The target is Prp, a ribosomal processing cysteine protease from Eubacteriales. Its site is a face of beta strands with adjoining loops, and the binder is a nanobody of 121 residues.

Target sequence: MIHTVVFRDQEDRVRGFHISGHAGYGQAGEDVVCAAVSMLAINTANAIERLAEDRFSMTADDEKGDMLYSVEGIPSREASLLLEALVLGLEGMADDENYAEYIDLTFQEV

Starting nanobody: QVQLVESGGGLVQPGGSLRLSCAASGITFKYLVMGWYRQAPGKQRELVARSLTERSTEYADSVKGRFTISRDNDKSTVYLQMNSLKPEDTAVYYCNIESYDLDGRTSEESWGQGTQVTVSS

Here is the predicted structure of the unmutated complex.
């Protein structure tokens, strides 16, 4: 199962996310979801770096299969849009009957 | 300084139950990932269960359906309910707390001293 935690502040802005995934081989559906979530997260991070002016922090722990990403301070309009697009994609997978069993989406107030 | 107090280990018969707890103090960051690892003699330490949030949890395949991780964020305490215990579950169980500053740095990782769980007839 792929675990996704989205950080929202008290103003309901997306501030970042934590993705933790199964690092080994799983069922075919789990592999598809893992690849989709990974690409969505990586593309969002790259898009903020290239298309927004925000500072950000990103770390990965290969042993735990974790990726932690956050934008420093109040996100710009551009970063906010890109982070909401990430959330839209995660919600789409978590609500999809074919993929919902392989992905967990939660929100953490920060 | 993060400090961890573990309890709940002991000797139990196969099919029995135990509940481990681990209370943390000295934590300064708001995002906590809490978990349990175990190490049997001659083996590497392995993940048992990990709680990213109150509702987002990971389990080792060998314990799924038998073990339940839970947490009390107000007390910074993590629990492991262990049911249907088997001799293979015999190990030292370690509490692990990862405390994150959301500026993207892992600020602290702390380990408990370990509590022995022995499943034997």
């Amino acid at each position: 199962m792929i675990h996704t935690v989205v950080f929202r502040d008290q103003e309901d802005r997306v501030r970042g996310f934590h993705i933790s995934g199964h690092a080994g081989y799983g069922q075919a559906g789990e592999d598809v979801v893992c690849a989709a979530v990974s690409m969505l997260a990586i593309n969002t991070a790259n898009a903020i770096e290239r298309l927004a002016e925000d500072r950000f922090s990103m770390t990965a722990d290969d042993e735990k299969g974790d990726m932690l990403y956050s934008v420093e301070g109040i996100p710009s309009r551009e970063a906010s849009l890109l982070l909401e697009a990430l959330v839209l994609g995660l919600e789409g997978m978590a609500d999809d009957e074919n993929y919902a069993e392989y992905i967990d989406l939660t929100f953490q107030e920060v | 300084q993060v400090q961890l107090v573990e309890s709940g280990g002991g000797l139990v018969q196969p099919g029995g139950s135990l509940r481990l707890s681990c209370a943390a103090s000295g934590i300064t960051f708001k995002y906590l990932v809490m978990g349990w690892y175990r190490q049997a003699p001659g083996k590497q330490r392995e993940l048992v269960a990990r709680s990213l949030t109150e509702r987002s949890t990971e389990y080792a395949d060998s314990v799924k359906g038998r073990f339940t991780i839970s947490r009390d964020n107000d007390k910074s305490t993590v629990y492991l309910q262990m049911n249907s215990l088997k001799p293979e579950d015999t190990a030292v169980y370690y509490c692990n707390i990862e405390s994150y500053d959301l500026d993207g740095r892992t600020s602290e990782e702390s380990w408990g001293q370990g509590t022995q769980v022995t499943v034997s007839s």

All structures here are computed rather than measured, so read every binding outcome as a prediction. Residues are numbered sequentially along each chain, not by an antibody scheme.

At the start, Tyr31 in the binder's CDR1 loop rests on target Phe7 and His18. CDR2 covers target His3, Val5 and Ser20, while CDR3 reaches target Lys64, Leu68 and Val110. Each design is built from the best one so far, called the template, and compared with it.

## Design 1: Position 58

Problem: After binder Glu58 in CDR2 changes to Ser, does binding go down?

Solution: Yes, predicted binding goes down sharply. Glu58 lies against target His3 and hydrogen-bonds to Ser20, although it sits near the like charge of target Asp66. The variant cannot be placed reliably on the target, so there are no new contacts to explain the drop. The starting nanobody remains the template.

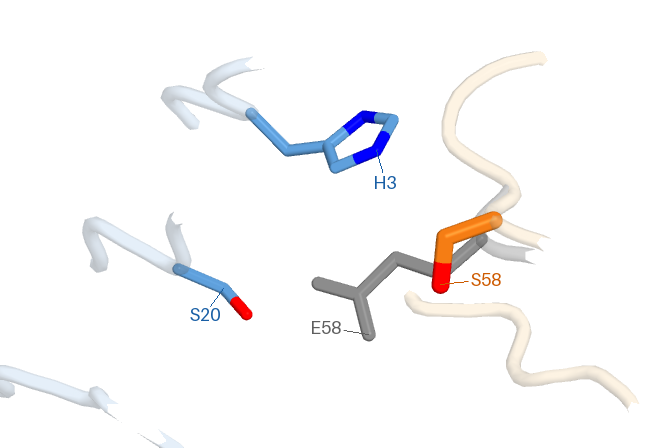
Glu58 to Ser, overlaid on the earlier pose, with the old side chain gray, the new one orange, and target His3 and Ser20 blue. The close-ups each come from a single predicted structure, whose polar contacts are dashed; the text follows the consensus of the predictions, so the two can differ.

## Design 2: Positions 29 and 102

Problem: Does binding get worse or better with binder Phe29 to Ser in CDR1 and Leu102 to Ile in CDR3?

Solution: Better, the prediction says. Position 29 makes no lasting contact either way. Ile102 keeps leucine's hydrophobic contacts with target Phe7 and Val110, though the backbone hydrogen bond to target Ser70 is absent here. In CDR1, Lys30 now meets target Val110, and Tyr31 adds target Val5 and Gln108. Closer seating of this loop may explain the gain, but neither substitution can be credited alone. Both carry forward.

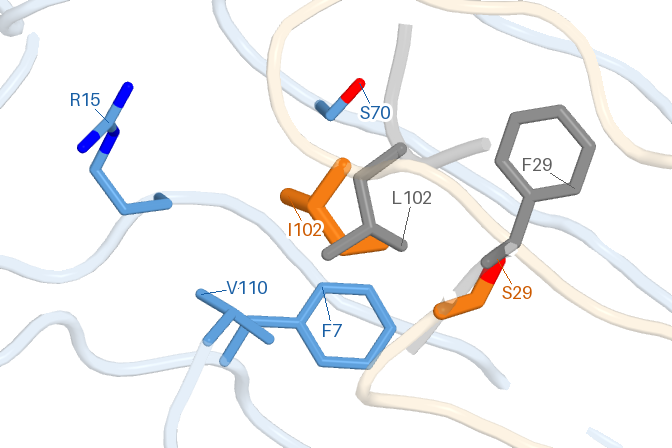
Leu102 to Ile and Phe29 to Ser, with target Phe7, Arg15, Ser70 and Val110.

## Design 3: Position 105

Problem: Is binding better after binder Arg105 to Leu in CDR3, or not?

Solution: Better, yes, as modelled. Arginine has no settled partner, whereas leucine lies across target Ser57, Met58, Leu68, Tyr69 and Ser70. A compact nonpolar side chain probably covers this strand surface better than a long charged one. Binder Thr53 also gains a hydrogen bond to target Thr106, as does binder Asp103 to the backbone of target Gly73. Leu105 joins the template.

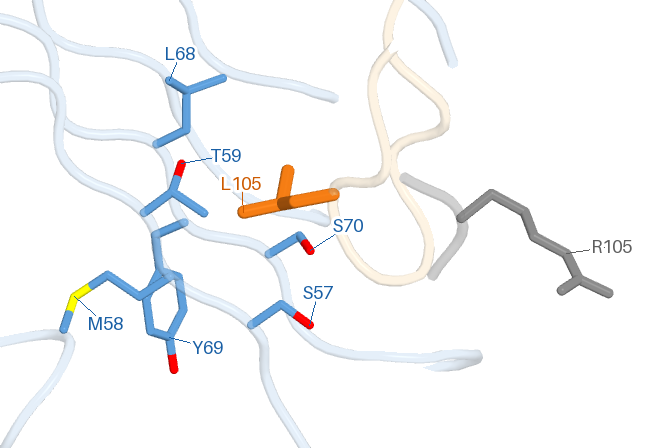
Arg105 to Leu, with the old binder overlaid on the new pose beside target Ser57, Met58, Leu68, Tyr69 and Ser70.

## Design 4: Position 98

Problem: Is there any binding benefit from binder Glu98 to Val in CDR3?

Solution: None; it is a predicted liability. Glu98 forms a salt bridge with target Lys64, while the short, uncharged valine finds no steady partner. Losing that charge pair is the likely cost, and Glu98 stays.

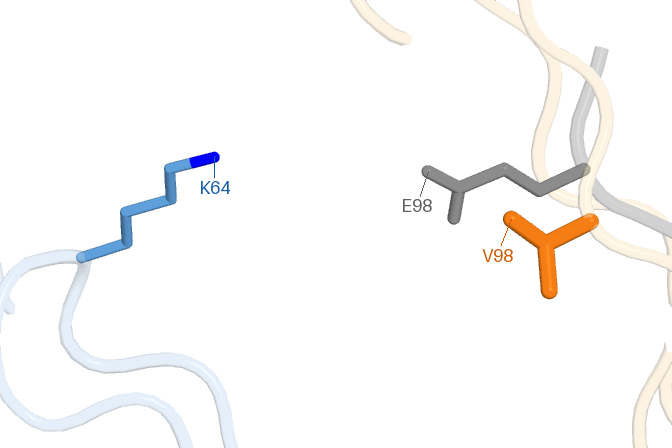
Glu98 to Val, with target Lys64.

## Design 5: Positions 102 and 105

Problem: Is binding preserved with binder Ile102 to Thr and Leu105 to Val?

Solution: No, computed binding is reduced. In this template, Ile102 touches target Phe7 and Val110 and shows the backbone bond to Ser70 again; threonine keeps only Val110. Val105 picks up target Thr59 but lets go of Met58 and Ser70. Binder Glu98 loses its salt bridge, although binder Glu58 is no longer close to target Asp66. The smaller side chains seem to cover the strands less well, and neither is kept.

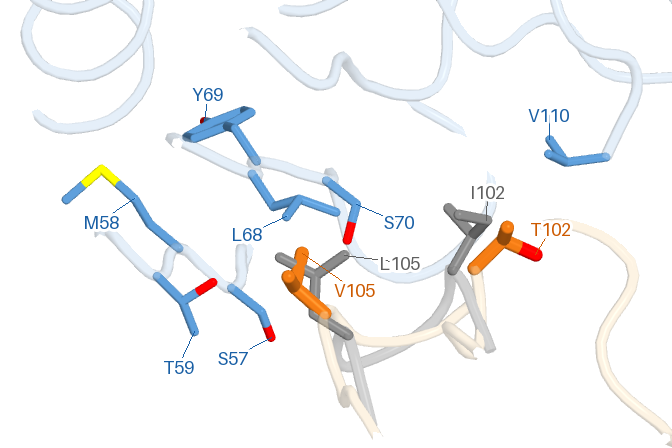
Leu105 to Val and Ile102 to Thr, with target Met58, Thr59, Leu68, Ser70 and Val110.

## Design 6: Positions 55 and 58

Problem: Would a design with binder Arg55 to Glu and Glu58 to Ser, both in CDR2, be preferred over the template?

Solution: Yes, it is predicted to bind better. Arg55 rests on target Thr106, which Glu55 only grazes. Ser58 still touches target His3, giving up the hydrogen bond to Ser20 but removing a negative charge near Asp66. Binder Thr57 loses its backbone bond to target His3.

Relief of repulsion may help, yet Ser58 alone fares badly in Design 1. Its effect apparently depends on Glu55, the earlier substitutions, or both. Glu55 and Ser58 enter the template.

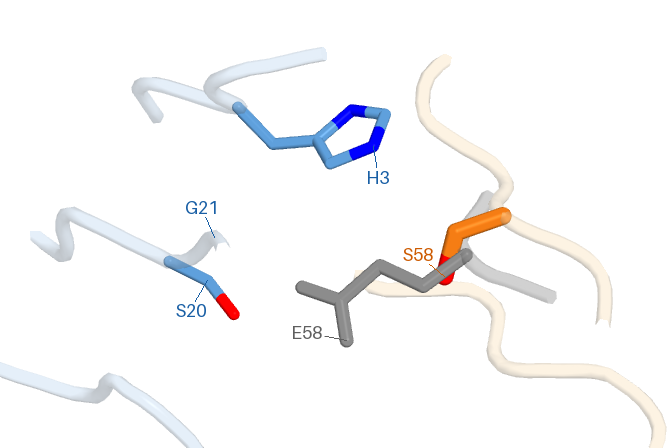
Glu58 to Ser, with target His3, Ser20 and Gly21.

## Design 7: Position 50

Problem: After binder Arg50 in CDR2 changes to Lys, does binding go down?

Solution: Yes, it goes down in the model. Arg50 hydrogen-bonds to target Ser20 and forms a salt bridge with Asp66, despite the nearby positive Lys64. Lysine holds neither partner, suggesting that arginine's reach and broad guanidinium group matter beyond charge. Binder Leu52 also loses target His18, and binder Glu98 loses its salt bridge. Arg50 stays.

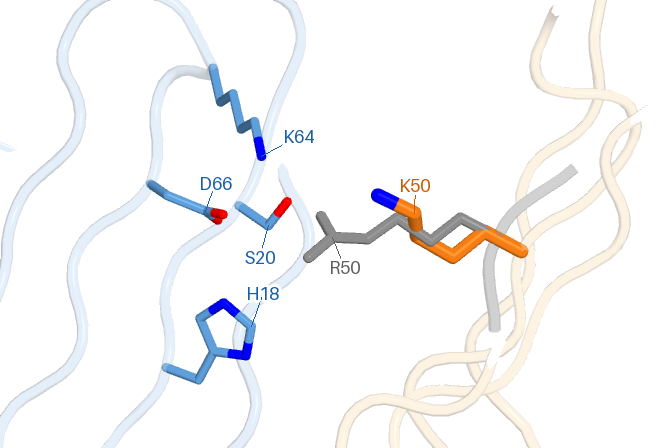
Arg50 to Lys, with target His18, Ser20, Lys64 and Asp66.

## Design 8: Positions 53 and 55

Problem: Does binding get worse or better with binder Thr53 to Ser and Glu55 to Val in CDR2?

Solution: Worse, by prediction. Ser53 keeps the hydrogen bond to target Thr106 but loses contact with Val5, plausibly because it lacks threonine's methyl group. Val55 merely brushes target Asp104 and Thr106. Target His3 loses its contacts with binder Ser56 and Ser58 while regaining the bond to the Thr57 backbone. The template is unchanged.

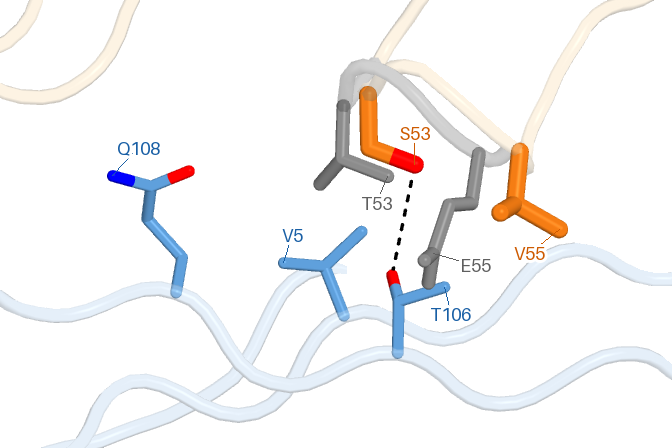
Thr53 to Ser and Glu55 to Val, with target Val5, Thr106 and Gln108.

## Design 9: Positions 58 and 104

Problem: Is binding better after binder Ser58 to Glu in CDR2 and Gly104 to Glu in CDR3, or not?

Solution: It is not; predicted binding is far worse. Position 58 touches target His3 either way. Gly104 skims target Ser57 and Ser70, whereas Glu104 has no stable contact. Binder Asp103 loses its bond to target Gly73, and binder Leu52 leaves target His18. Glycine may permit a loop shape that glutamate disturbs, but the substitutions' effects cannot be separated. Neither is kept.

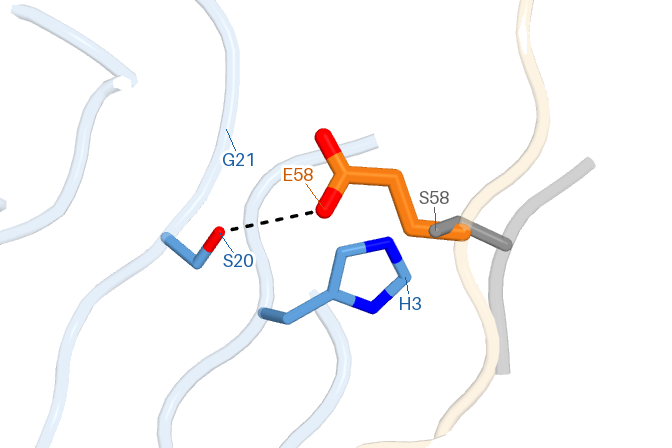
Ser58 to Glu, with target His3, Ser20 and Gly21.

## Design 10: Positions 58 and 105

Problem: Is there any binding benefit from binder Ser58 to Arg and Leu105 to Phe?

Solution: None; the pair is a large predicted liability. Arg58 trades target His3 for a hydrogen bond to the Lys64 backbone. Phe105 keeps target Ser57 and Ser70 but shifts from Met58, Leu68 and Tyr69 to the target's Arg55, Phe56, Val71 and Glu72. Binder Thr53 and Asp103 lose hydrogen bonds, and Ile102 leaves target Val110. The bulkier residues may be unseating the wider interface, and both are dropped.

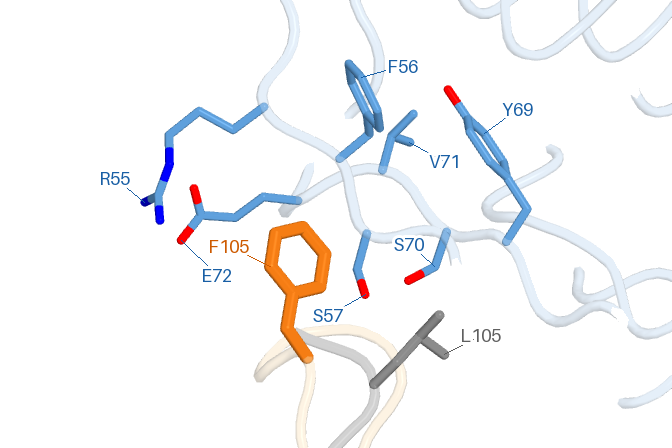
Leu105 to Phe, with target Arg55, Phe56, Ser57, Ser70, Val71 and Glu72.

## Design 11: Positions 50 and 104

Problem: Is binding preserved with binder Arg50 to Lys and Gly104 to Met?

Solution: No, modelled binding is greatly reduced. Lys50 again loses target Ser20 and Asp66, and binder Glu98 its salt bridge, while binder Leu52 moves from target His18 to His3. Met104 gives up glycine's light touch and gains no lasting contact. Since Lys50 alone costs less on the same template, methionine probably adds harm of its own. The template stands.

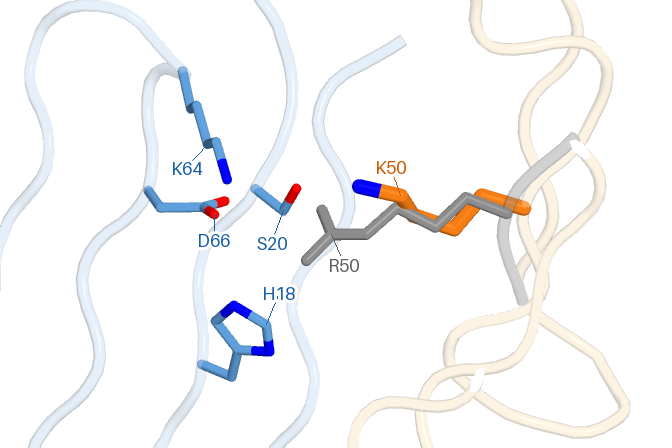
Arg50 to Lys, with target His18, Ser20, Lys64 and Asp66.

## Design 12: Position 102

Problem: Would a design with binder Ile102 to Pro be preferred over the template?

Solution: No, the template is expected to bind better and is retained. Proline keeps target Phe7, Val110 and the backbone bond to Ser70, so its own contacts do not explain the result. Binder Leu105 does lose target Ser70, perhaps because proline constrains the loop.

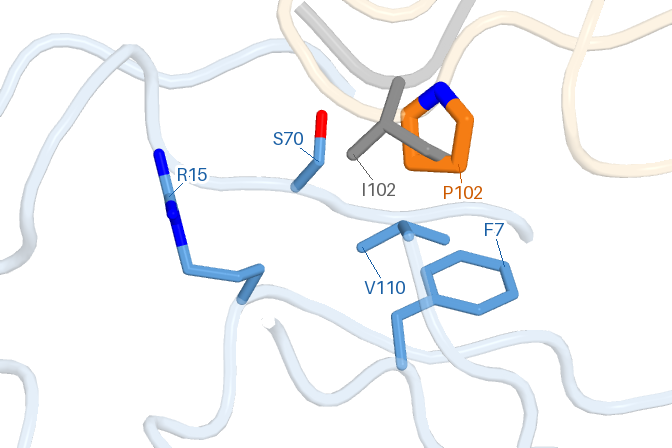
Ile102 to Pro, with target Phe7, Arg15, Ser70 and Val110.

## Design 13: Positions 53 and 55

Problem: After binder Thr53 to Ser and Glu55 to Arg, does binding go down?

Solution: Yes, predicted binding falls. Ser53 loses target Val5 and now only grazes Thr106, while binder Ser58 leaves target His3. Binder Arg55 gains contact with target Thr106, Arg50 with target Lys64, and the Thr57 backbone with target His3, apparently without compensating. As in Design 8, suspicion falls on Ser53, though neither design isolates it. Both substitutions are discarded.

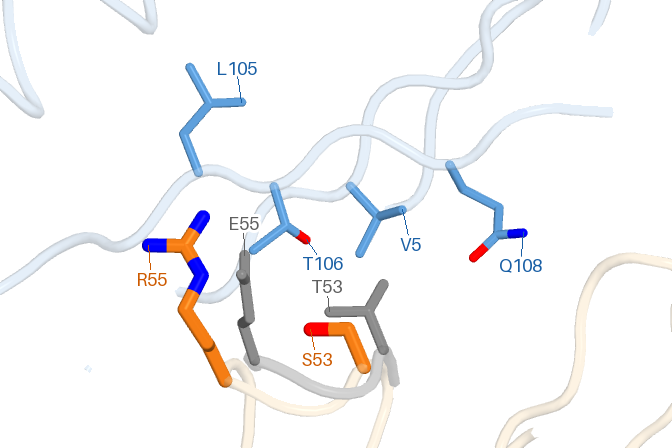
Thr53 to Ser and Glu55 to Arg, with target Val5, Thr106 and Gln108.

## Design 14: Positions 50 and 102

Problem: Does binding get worse or better with binder Arg50 to Asp and Ile102 to Ser?

Solution: Much worse, as computed. Neither new residue holds a contact. Aspartate is short and carries the same charge as target Asp66, while serine offers little nonpolar surface to target Phe7 and Val110. Binder Asp103 also loses a salt bridge with target Arg15, and Thr53 its bond to target Thr106, although Thr57 regains target His3. The template stays.

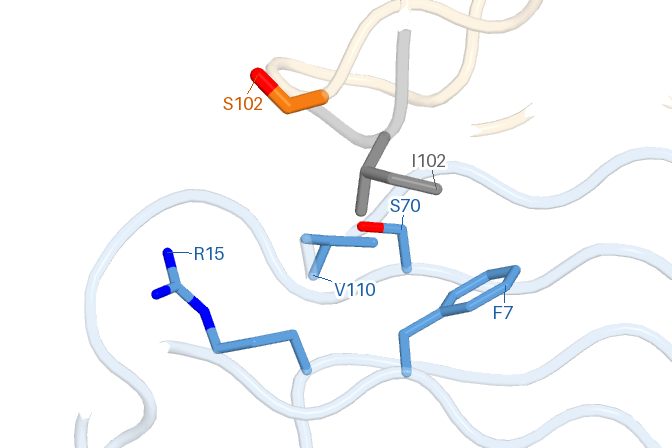
Ile102 to Ser, with target Phe7, Arg15, Ser70 and Val110.

## Design 15: Position 55

Problem: Is binding better after binder Glu55 to Tyr, or not?

Solution: No, it is predicted to be worse. Glutamate skims target Thr106, and the larger tyrosine only brushes Asp104 and Thr106. These contacts do not explain the decline. Glu55 stays.

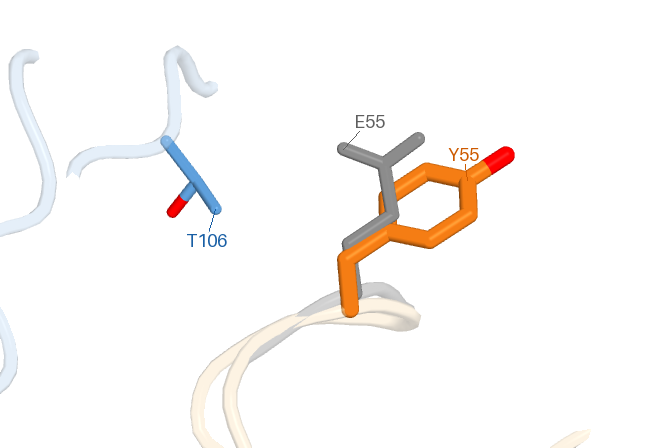
Glu55 to Tyr, with target Thr106.

## Design 16: Positions 100 and 102

Problem: Is there any binding benefit from binder Tyr100 to Phe and Ile102 to Phe in CDR3?

Solution: None; the model makes them a liability. Phe100 keeps target Leu68 and adds Ser70. Phe102 lies against target Phe7, Ser70 and Val110, with its backbone bond switching from Ser70 to Arg15. However, binder Thr53 loses its bond to target Thr106, and binder Leu105 loses target Tyr69. Local gains may come at the expense of overall fit, and neither substitution is kept.

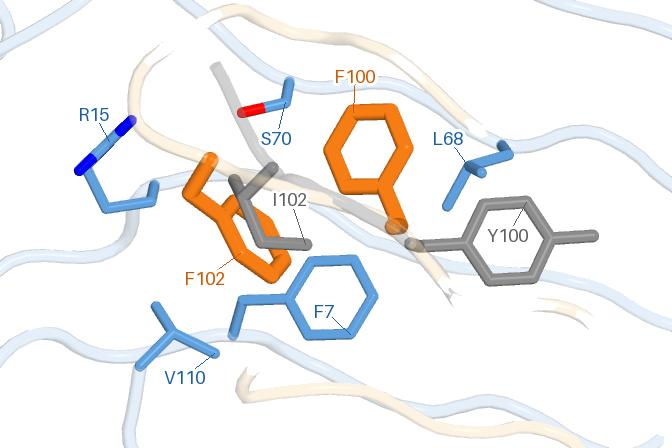
Ile102 to Phe and Tyr100 to Phe, with target Phe7, Arg15, Leu68, Ser70 and Val110.

## What this target wants

The best overall is Design 6, which carries Phe29 to Ser, Arg55 to Glu, Glu58 to Ser, Leu102 to Ile and Arg105 to Leu. Its interface is confidently modelled, and it is predicted to bind far better than the starting nanobody.

Final sequence: QVQLVESGGGLVQPGGSLRLSCAASGITSKYLVMGWYRQAPGKQRELVARSLTEESTSYADSVKGRFTISRDNDKSTVYLQMNSLKPEDTAVYYCNIESYDIDGLTSEESWGQGTQVTVSS

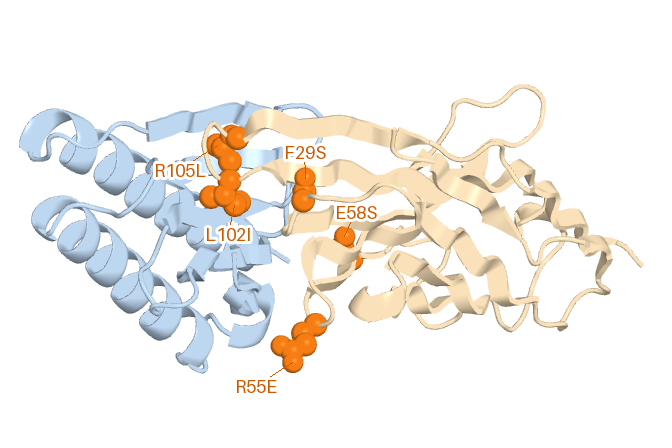
The final complex, with the target pale blue, the binder pale orange and the side chains that differ from the start as orange spheres.

The predictions favor medium-sized hydrophobic side chains in CDR3: Leu105 on the strands around target Leu68, the clearest single gain, and Ile102 against target Phe7 and Val110. Binder Tyr31, Leu52 and Tyr100 supply further packing, and Thr53 both touches target Val5 and hydrogen-bonds to Thr106.

For polar contacts, they favor binder Arg50 facing target Ser20 and Asp66, and binder Glu98 facing target Lys64. Binder Ser58 is favored together with Glu55 in the improved background, but not alone in the starting one.

On the binder, the predictions argue against lysine at 50, valine at 98, proline at 102 and tyrosine at 55. With less certainty, because the evidence comes from paired substitutions, they also discourage aspartate at 50, trimming Thr53, giving Gly104 a long side chain, and putting smaller or aromatic residues at 102 and 105.